# Antibody design against a Bacillus alkaline phosphatase

This site on Bacillus alkaline phosphatase sets acidic and basic side chains close together, beside small residues and nonpolar patches. A binder must repay the cost of stripping water from both kinds of charge while fitting the surface between them. All structures and binding effects described here come from computation, not experiment.

Target, possibly a single domain of the enzyme: MANLIRKLRHPKEPQNLSFTATSDSISVKWDAVEGATSYNVYRGADKRLDKNVTDTSYVATGMNPDTKLTINVTAVNEAGESPMSEIVTQTEPASTGE

Starting antibody Fv: VH: QVQLQESGPGLVKPSETLSLTCTVSGFSSSDDSWHWVRQAPGKGLEWLGVIYSEGETDYNTPFTSRLTISVDTSKNQFSLKLSSVTAADTAVYYCARVSSAAFDHWGQGTLVTVSS VL: EIVLTQSPDFQSVTPKEKVTITCRASQSVLNRLHWYQQKPDQSPKLLIKHASTLQSGIPSRFSGSGSGTDFTLTINSLEAEDAATYYCQQSIGAPRTFGQGTKLEIK

The two are predicted to dock like this:
Amino acid sequence: MANLIRKLRHPKEPQNLSFTATSDSISVKWDAVEGATSYNVYRGADKRLDKNVTDTSYVATGMNPDTKLTINVTAVNEAGESPMSEIVTQTEPASTGE
Amino acid sequence: QVQLQESGPGLVKPSETLSLTCTVSGFSSSDDSWHWVRQAPGKGLEWLGVIYSEGETDYNTPFTSRLTISVDTSKNQFSLKLSSVTAADTAVYYCARVSSAAFDHWGQGTLVTVSS
Amino acid sequence: EIVLTQSPDFQSVTPKEKVTITCRASQSVLNRLHWYQQKPDQSPKLLIKHASTLQSGIPSRFSGSGSGTDFTLTINSLEAEDAATYYCQQSIGAPRTFGQGTKLEIK
Repeated sequence: MANLIRKLRHPKEPQNLSFTATSDSISVKWDAVEGATSYNVYRGADKRLDKNVTDTSYVATGMNPDTKLTINVTAVNEAGESPMSEIVTQTEPASTGE
Repeated sequence: QVQLQESGPGLVKPSETLSLTCTVSGFSSSDDSWHWVRQAPGKGLEWLGVIYSEGETDYNTPFTSRLTISVDTSKNQFSLKLSSVTAADTAVYYCARVSSAAFDHWGQGTLVTVSS
Repeated sequence: EIVLTQSPDFQSVTPKEKVTITCRASQSVLNRLHWYQQKPDQSPKLLIKHASTLQSGIPSRFSGSGSGTDFTLTINSLEAEDAATYYCQQSIGAPRTFGQGTKLEIK
């Protein structure tokens, strides 16, 4: 029983953030954090809370082309919220006129 | 230095659309967000909405049906349109920038009066 | 919507005194709480960001503290030019909200 109490601690920050993009969207992925019940996704340089998700991915749509977007992700459990892990993403340029 | 300047008509008739433009000059970051805030005479500050650098908008709940914020990046401008105005929409309207967390730059404000 | 409640609404203070203004949030805003000064007929000016970070160009007599729901703006040695209305504001999410304001008079 002591080991169960000892294991309930603040979660570690998410690792191995990566992204893919289209001209109007970005998709961010990260590795699952042991013991996490969910993840908070913070959006933009102002680090506004956008979404709480249970998966290890996040999608932003409706973005302008060739546009930078900073994403911060935290892991959450009953003990609290981890430090932020940050990734800077960018949408693809607009399609050249075809 | 970033500078912000509001422009638009100072008088708007009831039921019409209030339209304002904010012109941005000086250095700005690609992560900046662009906000409208108003202040009725003798009252506090009221946040209206934001357009983010990635194109998404958020509007304060009372304004979701009447408010449109848009950007023209080629002119370094962003705009506010508020439809169906009443006397309750009389206020000083500010545009403001966020680059890291808080409204770190504000325009000088422009008074818009809604009157017959 | 996150409601920010400032205290006091109004305070008359002698120069050189220490002034404390509080802001209470209806739910946690973490450290996403900012303070502004607004003098009559002027735009607001950012004083403190992220609860405690002094904005560049703001005198060191201003300081902020707190986290979660309870925040404090402190002016350690009040100057005559500090007569103004002070607002707290949260940015954790939409809608952004302001406190109702605290008016300081110097006399």

Numbering runs sequentially along each chain. Binder residues are marked VH or VL, and unmarked residues belong to the target. Each design is built from and compared with the template, the best design so far.

1. VH E54D, VL R32K and VL I92L are conservative mutations. VH Glu54 forms salt bridges with Arg43 and Arg48, packs against Met63 and Leu69, and shares a backbone hydrogen bond with Asn64. VL Arg32 grazes Tyr42, Lys47 and Met84, while VL Ile92 bonds backbone to backbone with Leu49. The design ranks lower and has no reliable pose. The shorter aspartate may reach the arginines less well.

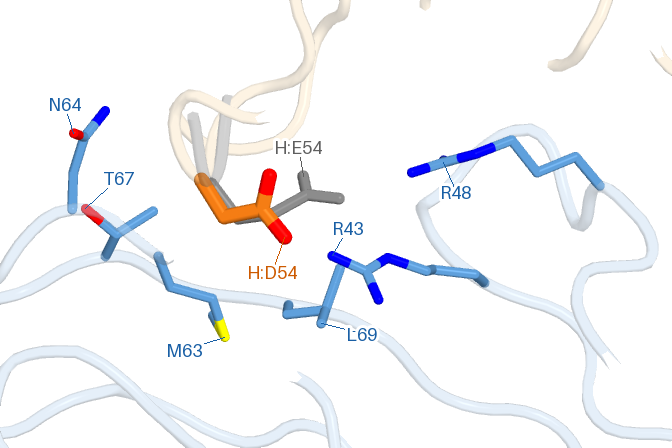
VH E54D is overlaid on the template near Arg43 and Arg48, with the old side chain gray, the new one orange and target residues blue. Throughout, dashed lines are the polar contacts of just the one model drawn; the text follows the consensus of the predictions, so the two can differ.

2. VH E54I removes the same acid, VH S99R enlarges a residue that brushes Ala45, and VL R96H replaces the salt-bridge partner of Asp46. Together they are predicted to be severely damaging. New contacts are uncertain, but losing charge pairs on both chains is a plausible cause.

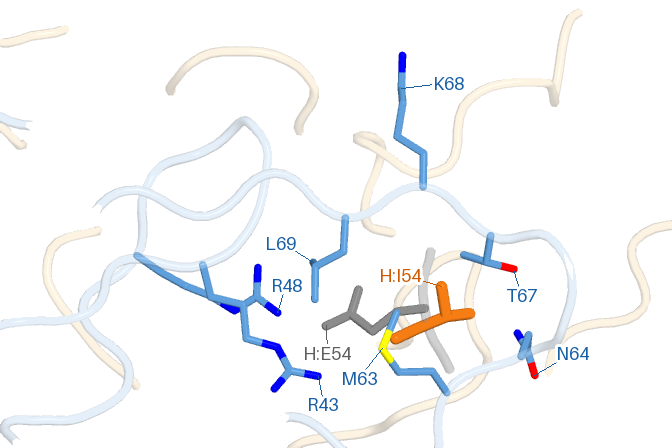
VH E54I is overlaid beside Arg43, Arg48 and Leu69.

3. VH S99K, VL R32F and VL S91G alter residues that lightly touch Ala45, the Lys47 area and Arg48, respectively. This design ranks far lower and cannot be placed confidently. Such faint original contacts do not explain the drop.

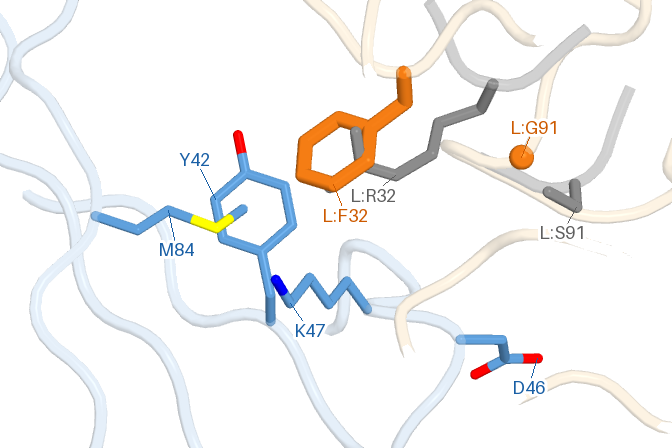
VL R32F and VL S91G appear with Tyr42, Asp46, Lys47 and Met84.

4. VH D31N and VH D58S accompany a repeat of VH E54D. VH Asp31 rests on Ala45 and hydrogen-bonds to Thr70, whereas VH Asp58 has no steady contact. The combination ranks much lower, with no dependable pose. Removing two acids and shortening another may reduce attraction to the target's arginines.

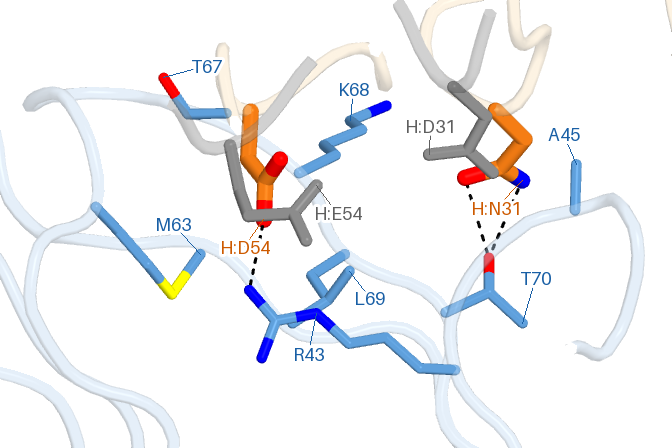
VH E54D and VH D31N are shown with Arg43, Ala45 and Thr70.

5. VH D31Y and VH E54W put aromatic rings in place of the acids contacting Thr70 and the arginines, and VH S99Q lengthens a side chain beside Ala45. The set is predicted to be highly damaging. Its geometry is unresolved, though added bulk and lost salt bridges could both contribute.

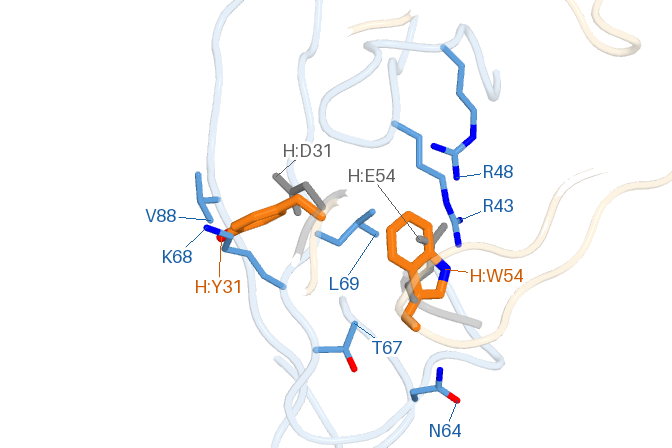
VH E54W and VH D31Y are overlaid near Arg43, Arg48 and Leu69.

6. VH A101S adds a hydroxyl to a residue that skims Asp46, and VL I92Y replaces the backbone partner of Leu49. The design ranks higher and becomes the template. VH Ser101 makes a backbone hydrogen bond with Ala45 and packs against Lys47, while VL Tyr92 hydrogen-bonds to Glu81. VH Asp31 and VL Arg32 gain bonds to the backbone of Ala45 and Asp46, respectively, as Arg43 loses its packing with VH Glu54 and its salt bridge with VH Glu56. A closer fit around the Ala45 loop may explain the gain, though neither mutation is tested alone.

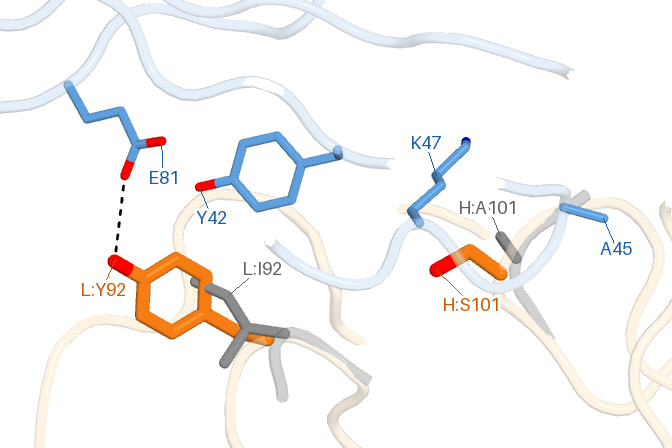
VL I92Y and VH A101S appear with Tyr42, Ala45, Lys47 and Glu81.

7. VH E56W replaces an acid now paired with Arg48, VH V98Y enlarges a residue lying against Asp46, and VL L30E changes one lying against Glu81. The result ranks far lower and lacks a trustworthy pose. A lost salt bridge, crowding at Asp46 and repulsion from Glu81 are all possible causes.

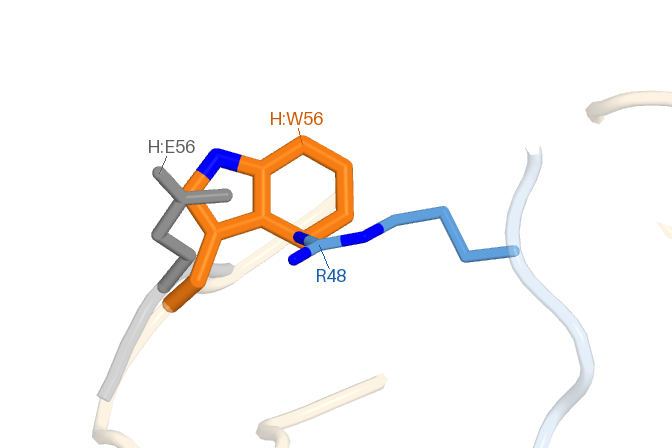
VH E56W is overlaid beside Arg48.

8. VH D32G and VH S99W change residues at the fringe of Ala45, and VH S33H changes one packed against Asp46. These mutations are predicted to be strongly damaging. No clear binding mode emerges, perhaps because rings do not fit so close to this loop.

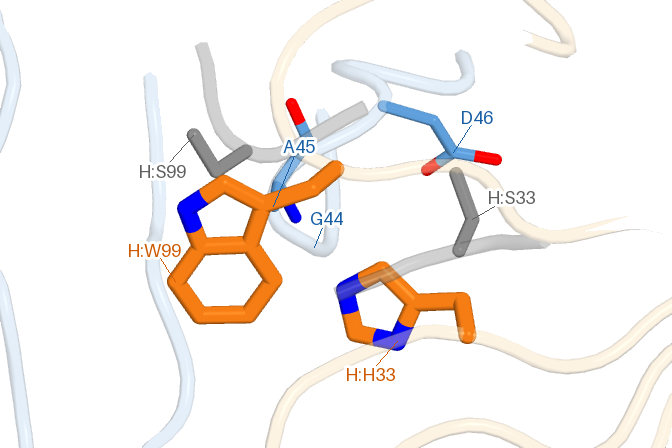
VH S33H and VH S99W are shown with Gly44, Ala45 and Asp46.

9. VH D31F removes an aspartate that hydrogen-bonds to Ala45 and Thr70 and packs against their neighbors. VH V50K adds charge at a position just touching Asp46. The pair ranks much lower, with its contacts undetermined. Burying a lysine may be costly, but this design cannot separate the two effects.

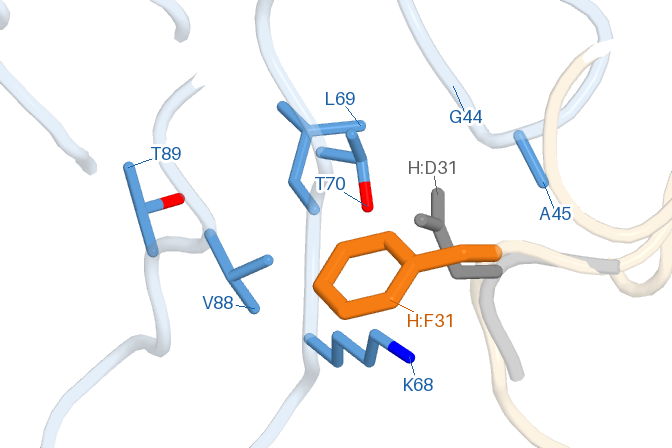
VH D31F is overlaid near Ala45, Leu69 and Thr70.

10. VH D31S trims the same aspartate, VH Y52R replaces a ring resting on Asp46 and Arg48, and VL Y92W replaces the hydrogen-bond partner of Glu81. The combination is predicted to be very damaging. No pose is secure, but the new arginine may repel Arg48, and tryptophan lacks tyrosine's hydroxyl.

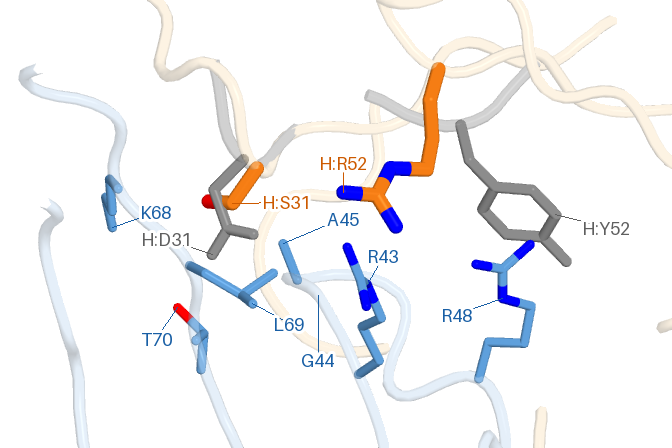
VH D31S and VH Y52R are overlaid near Ala45, Arg48 and Thr70.

11. VL R32E reverses the charge of a residue that bonds to the Asp46 and Lys47 backbone and packs against Lys47 and Met84. VL R96L removes the salt bridge to Asp46. This design ranks far lower and finds no definite placement. Leaving Asp46 without its countercharge is a likely penalty.

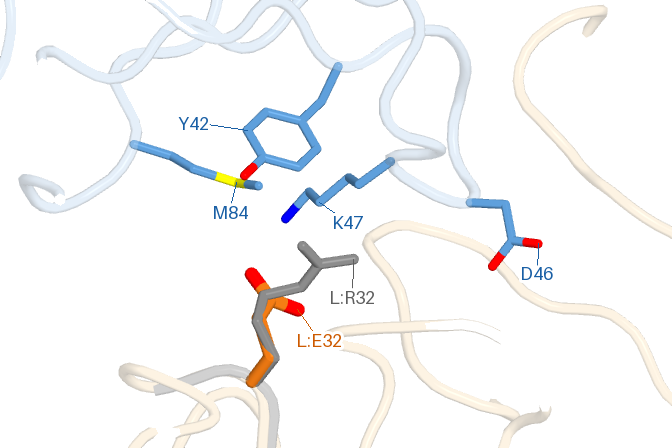
VL R32E is overlaid beside Asp46, Lys47 and Met84.

12. VH S30Y and VH D32W enlarge residues in glancing contact, the first with Thr67 and Lys68, the second with Ala45. VL R32W replaces the arginine bonded to the loop backbone. The design falls far below the template. Its pose is uncertain, and three large rings may be more than the interface can hold.

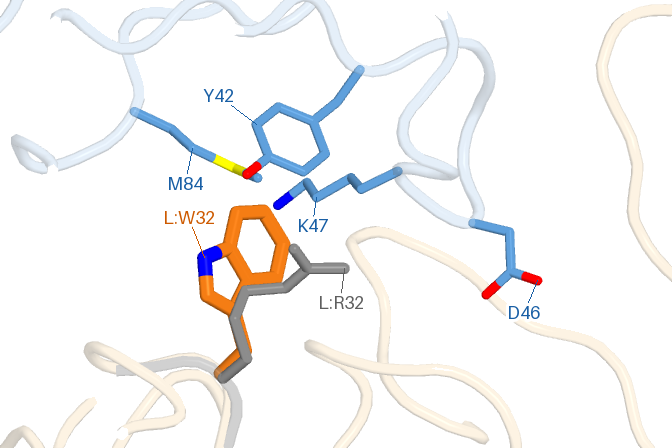
VL R32W is overlaid beside Tyr42, Lys47 and Met84.

13. VH D31F and VL R32E again replace partners of the loop backbone, now joined by VH S33A, which removes a hydroxyl beside Asp46. The set is predicted to be highly advantageous and becomes the template. VL Glu32 forms a salt bridge with Lys47 and still packs against Met84, VH Ala33 stays against Asp46, and VH Phe31 makes no steady contact. VH Asp32 gains a hydrogen bond to the Ala45 backbone, and VL Leu30 gains packing with Met84. The new charge pair is a plausible contributor, although no mutation is isolated. The losses in designs 9 and 11 may therefore stem from VH V50K and VL R96L, or from the different combinations.

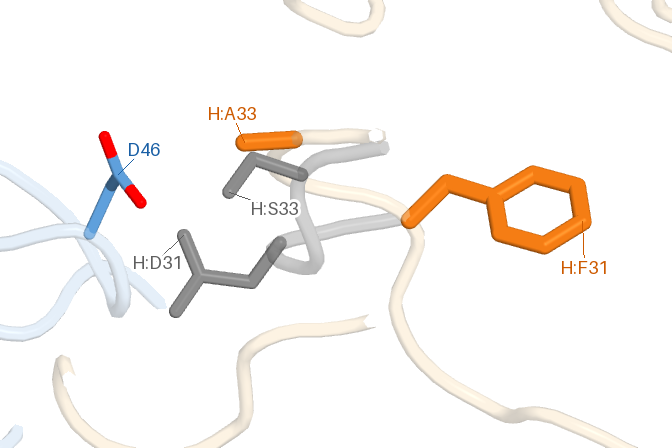
VH D31F and VH S33A are shown with Asp46.

14. VH S101Y enlarges the serine beside Ala45 and Lys47, VL E32W removes the acid paired with Lys47, and VL Y92H replaces the ring contacting Tyr42 and Glu81. The design ranks much lower, without a credible pose. Crowding and lost polar contacts probably combine.

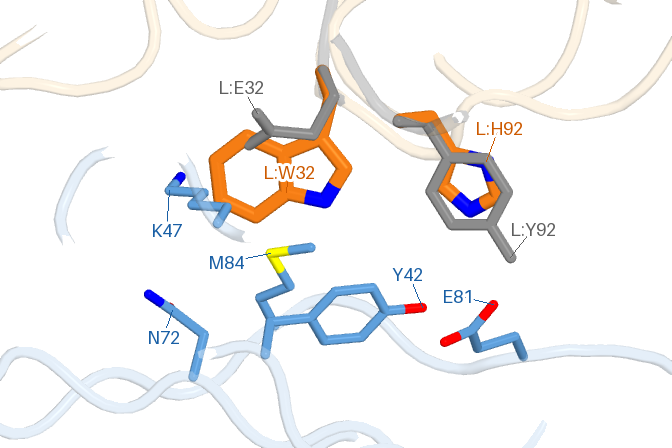
VL E32W and VL Y92H are overlaid near Tyr42, Lys47 and Glu81.

15. VH D32F replaces an aspartate that touches Gly44 and bonds to the Ala45 backbone, while VL L30Y replaces a leucine against Glu81 and Met84. The pair is predicted to be severely damaging. Contacts cannot be assigned, but the phenyl ring cannot replace that hydrogen bond, and tyrosine may fit the leucine's space poorly.

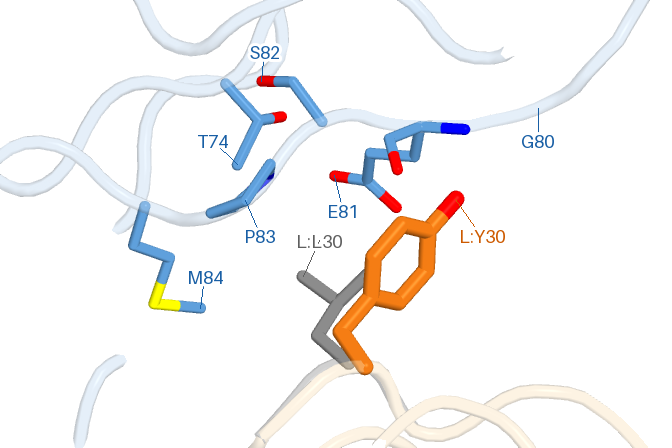
VL L30Y is overlaid near Glu81, Ser82 and Met84.

16. VH Y52F and VL R96G change residues that hydrogen-bond to Asp46, the latter also its salt-bridge partner. VH E56R reverses the charge paired with Arg48. This design ranks far lower and has no settled pose, probably because Asp46 loses partners while Arg48 faces a like charge.

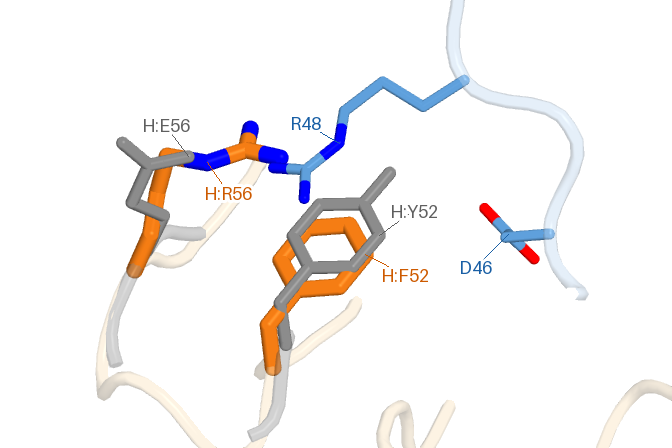
VH Y52F and VH E56R are overlaid beside Asp46 and Arg48.

Design 13 is the best overall, ranking far above the start with a confidently predicted interface. It carries VH D31F, VH S33A, VH A101S, VL R32E and VL I92Y.

Final sequence: VH: QVQLQESGPGLVKPSETLSLTCTVSGFSSSFDAWHWVRQAPGKGLEWLGVIYSEGETDYNTPFTSRLTISVDTSKNQFSLKLSSVTAADTAVYYCARVSSSAFDHWGQGTLVTVSS VL: EIVLTQSPDFQSVTPKEKVTITCRASQSVLNELHWYQQKPDQSPKLLIKHASTLQSGIPSRFSGSGSGTDFTLTINSLEAEDAATYYCQQSYGAPRTFGQGTKLEIK

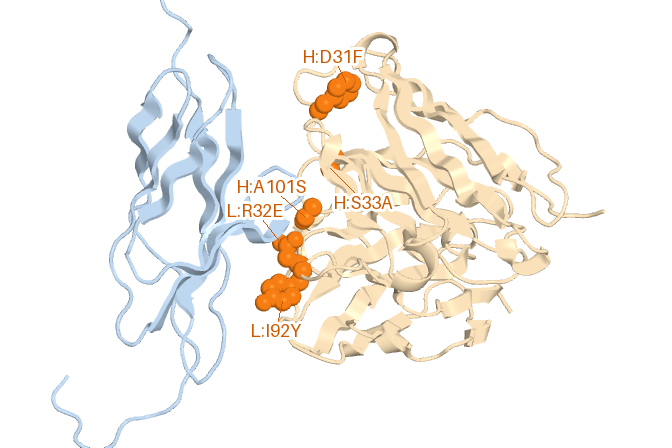
The final complex shows the target in pale blue and the binder in pale orange, with mutated side chains as orange spheres.

The predictions favor a binder that surrounds the loop from Gly44 to Lys47 and matches its charges. Asp46 is central, taking a positive partner at VL Arg96, hydrogen bonds from VH His35 and VH Tyr52, and compact packing from VH Ala33 and VH Val98. Lys47 and Arg48 suit acids, supplied by VL Glu32 and VH Glu56. The small polar residues VH Asp32 and VH Ser101 hold the Ala45 backbone, VL Tyr92 offers a ring to Tyr42 and a hydrogen bond to Glu81, and aliphatic VL Leu30 covers Met84.

The predictions disfavor combinations that remove these charge pairs, replace VH Glu54, enlarge VH Ser99 or crowd the loop with rings. Because every design changes several residues, these preferences are firmer as a pattern than at any single position.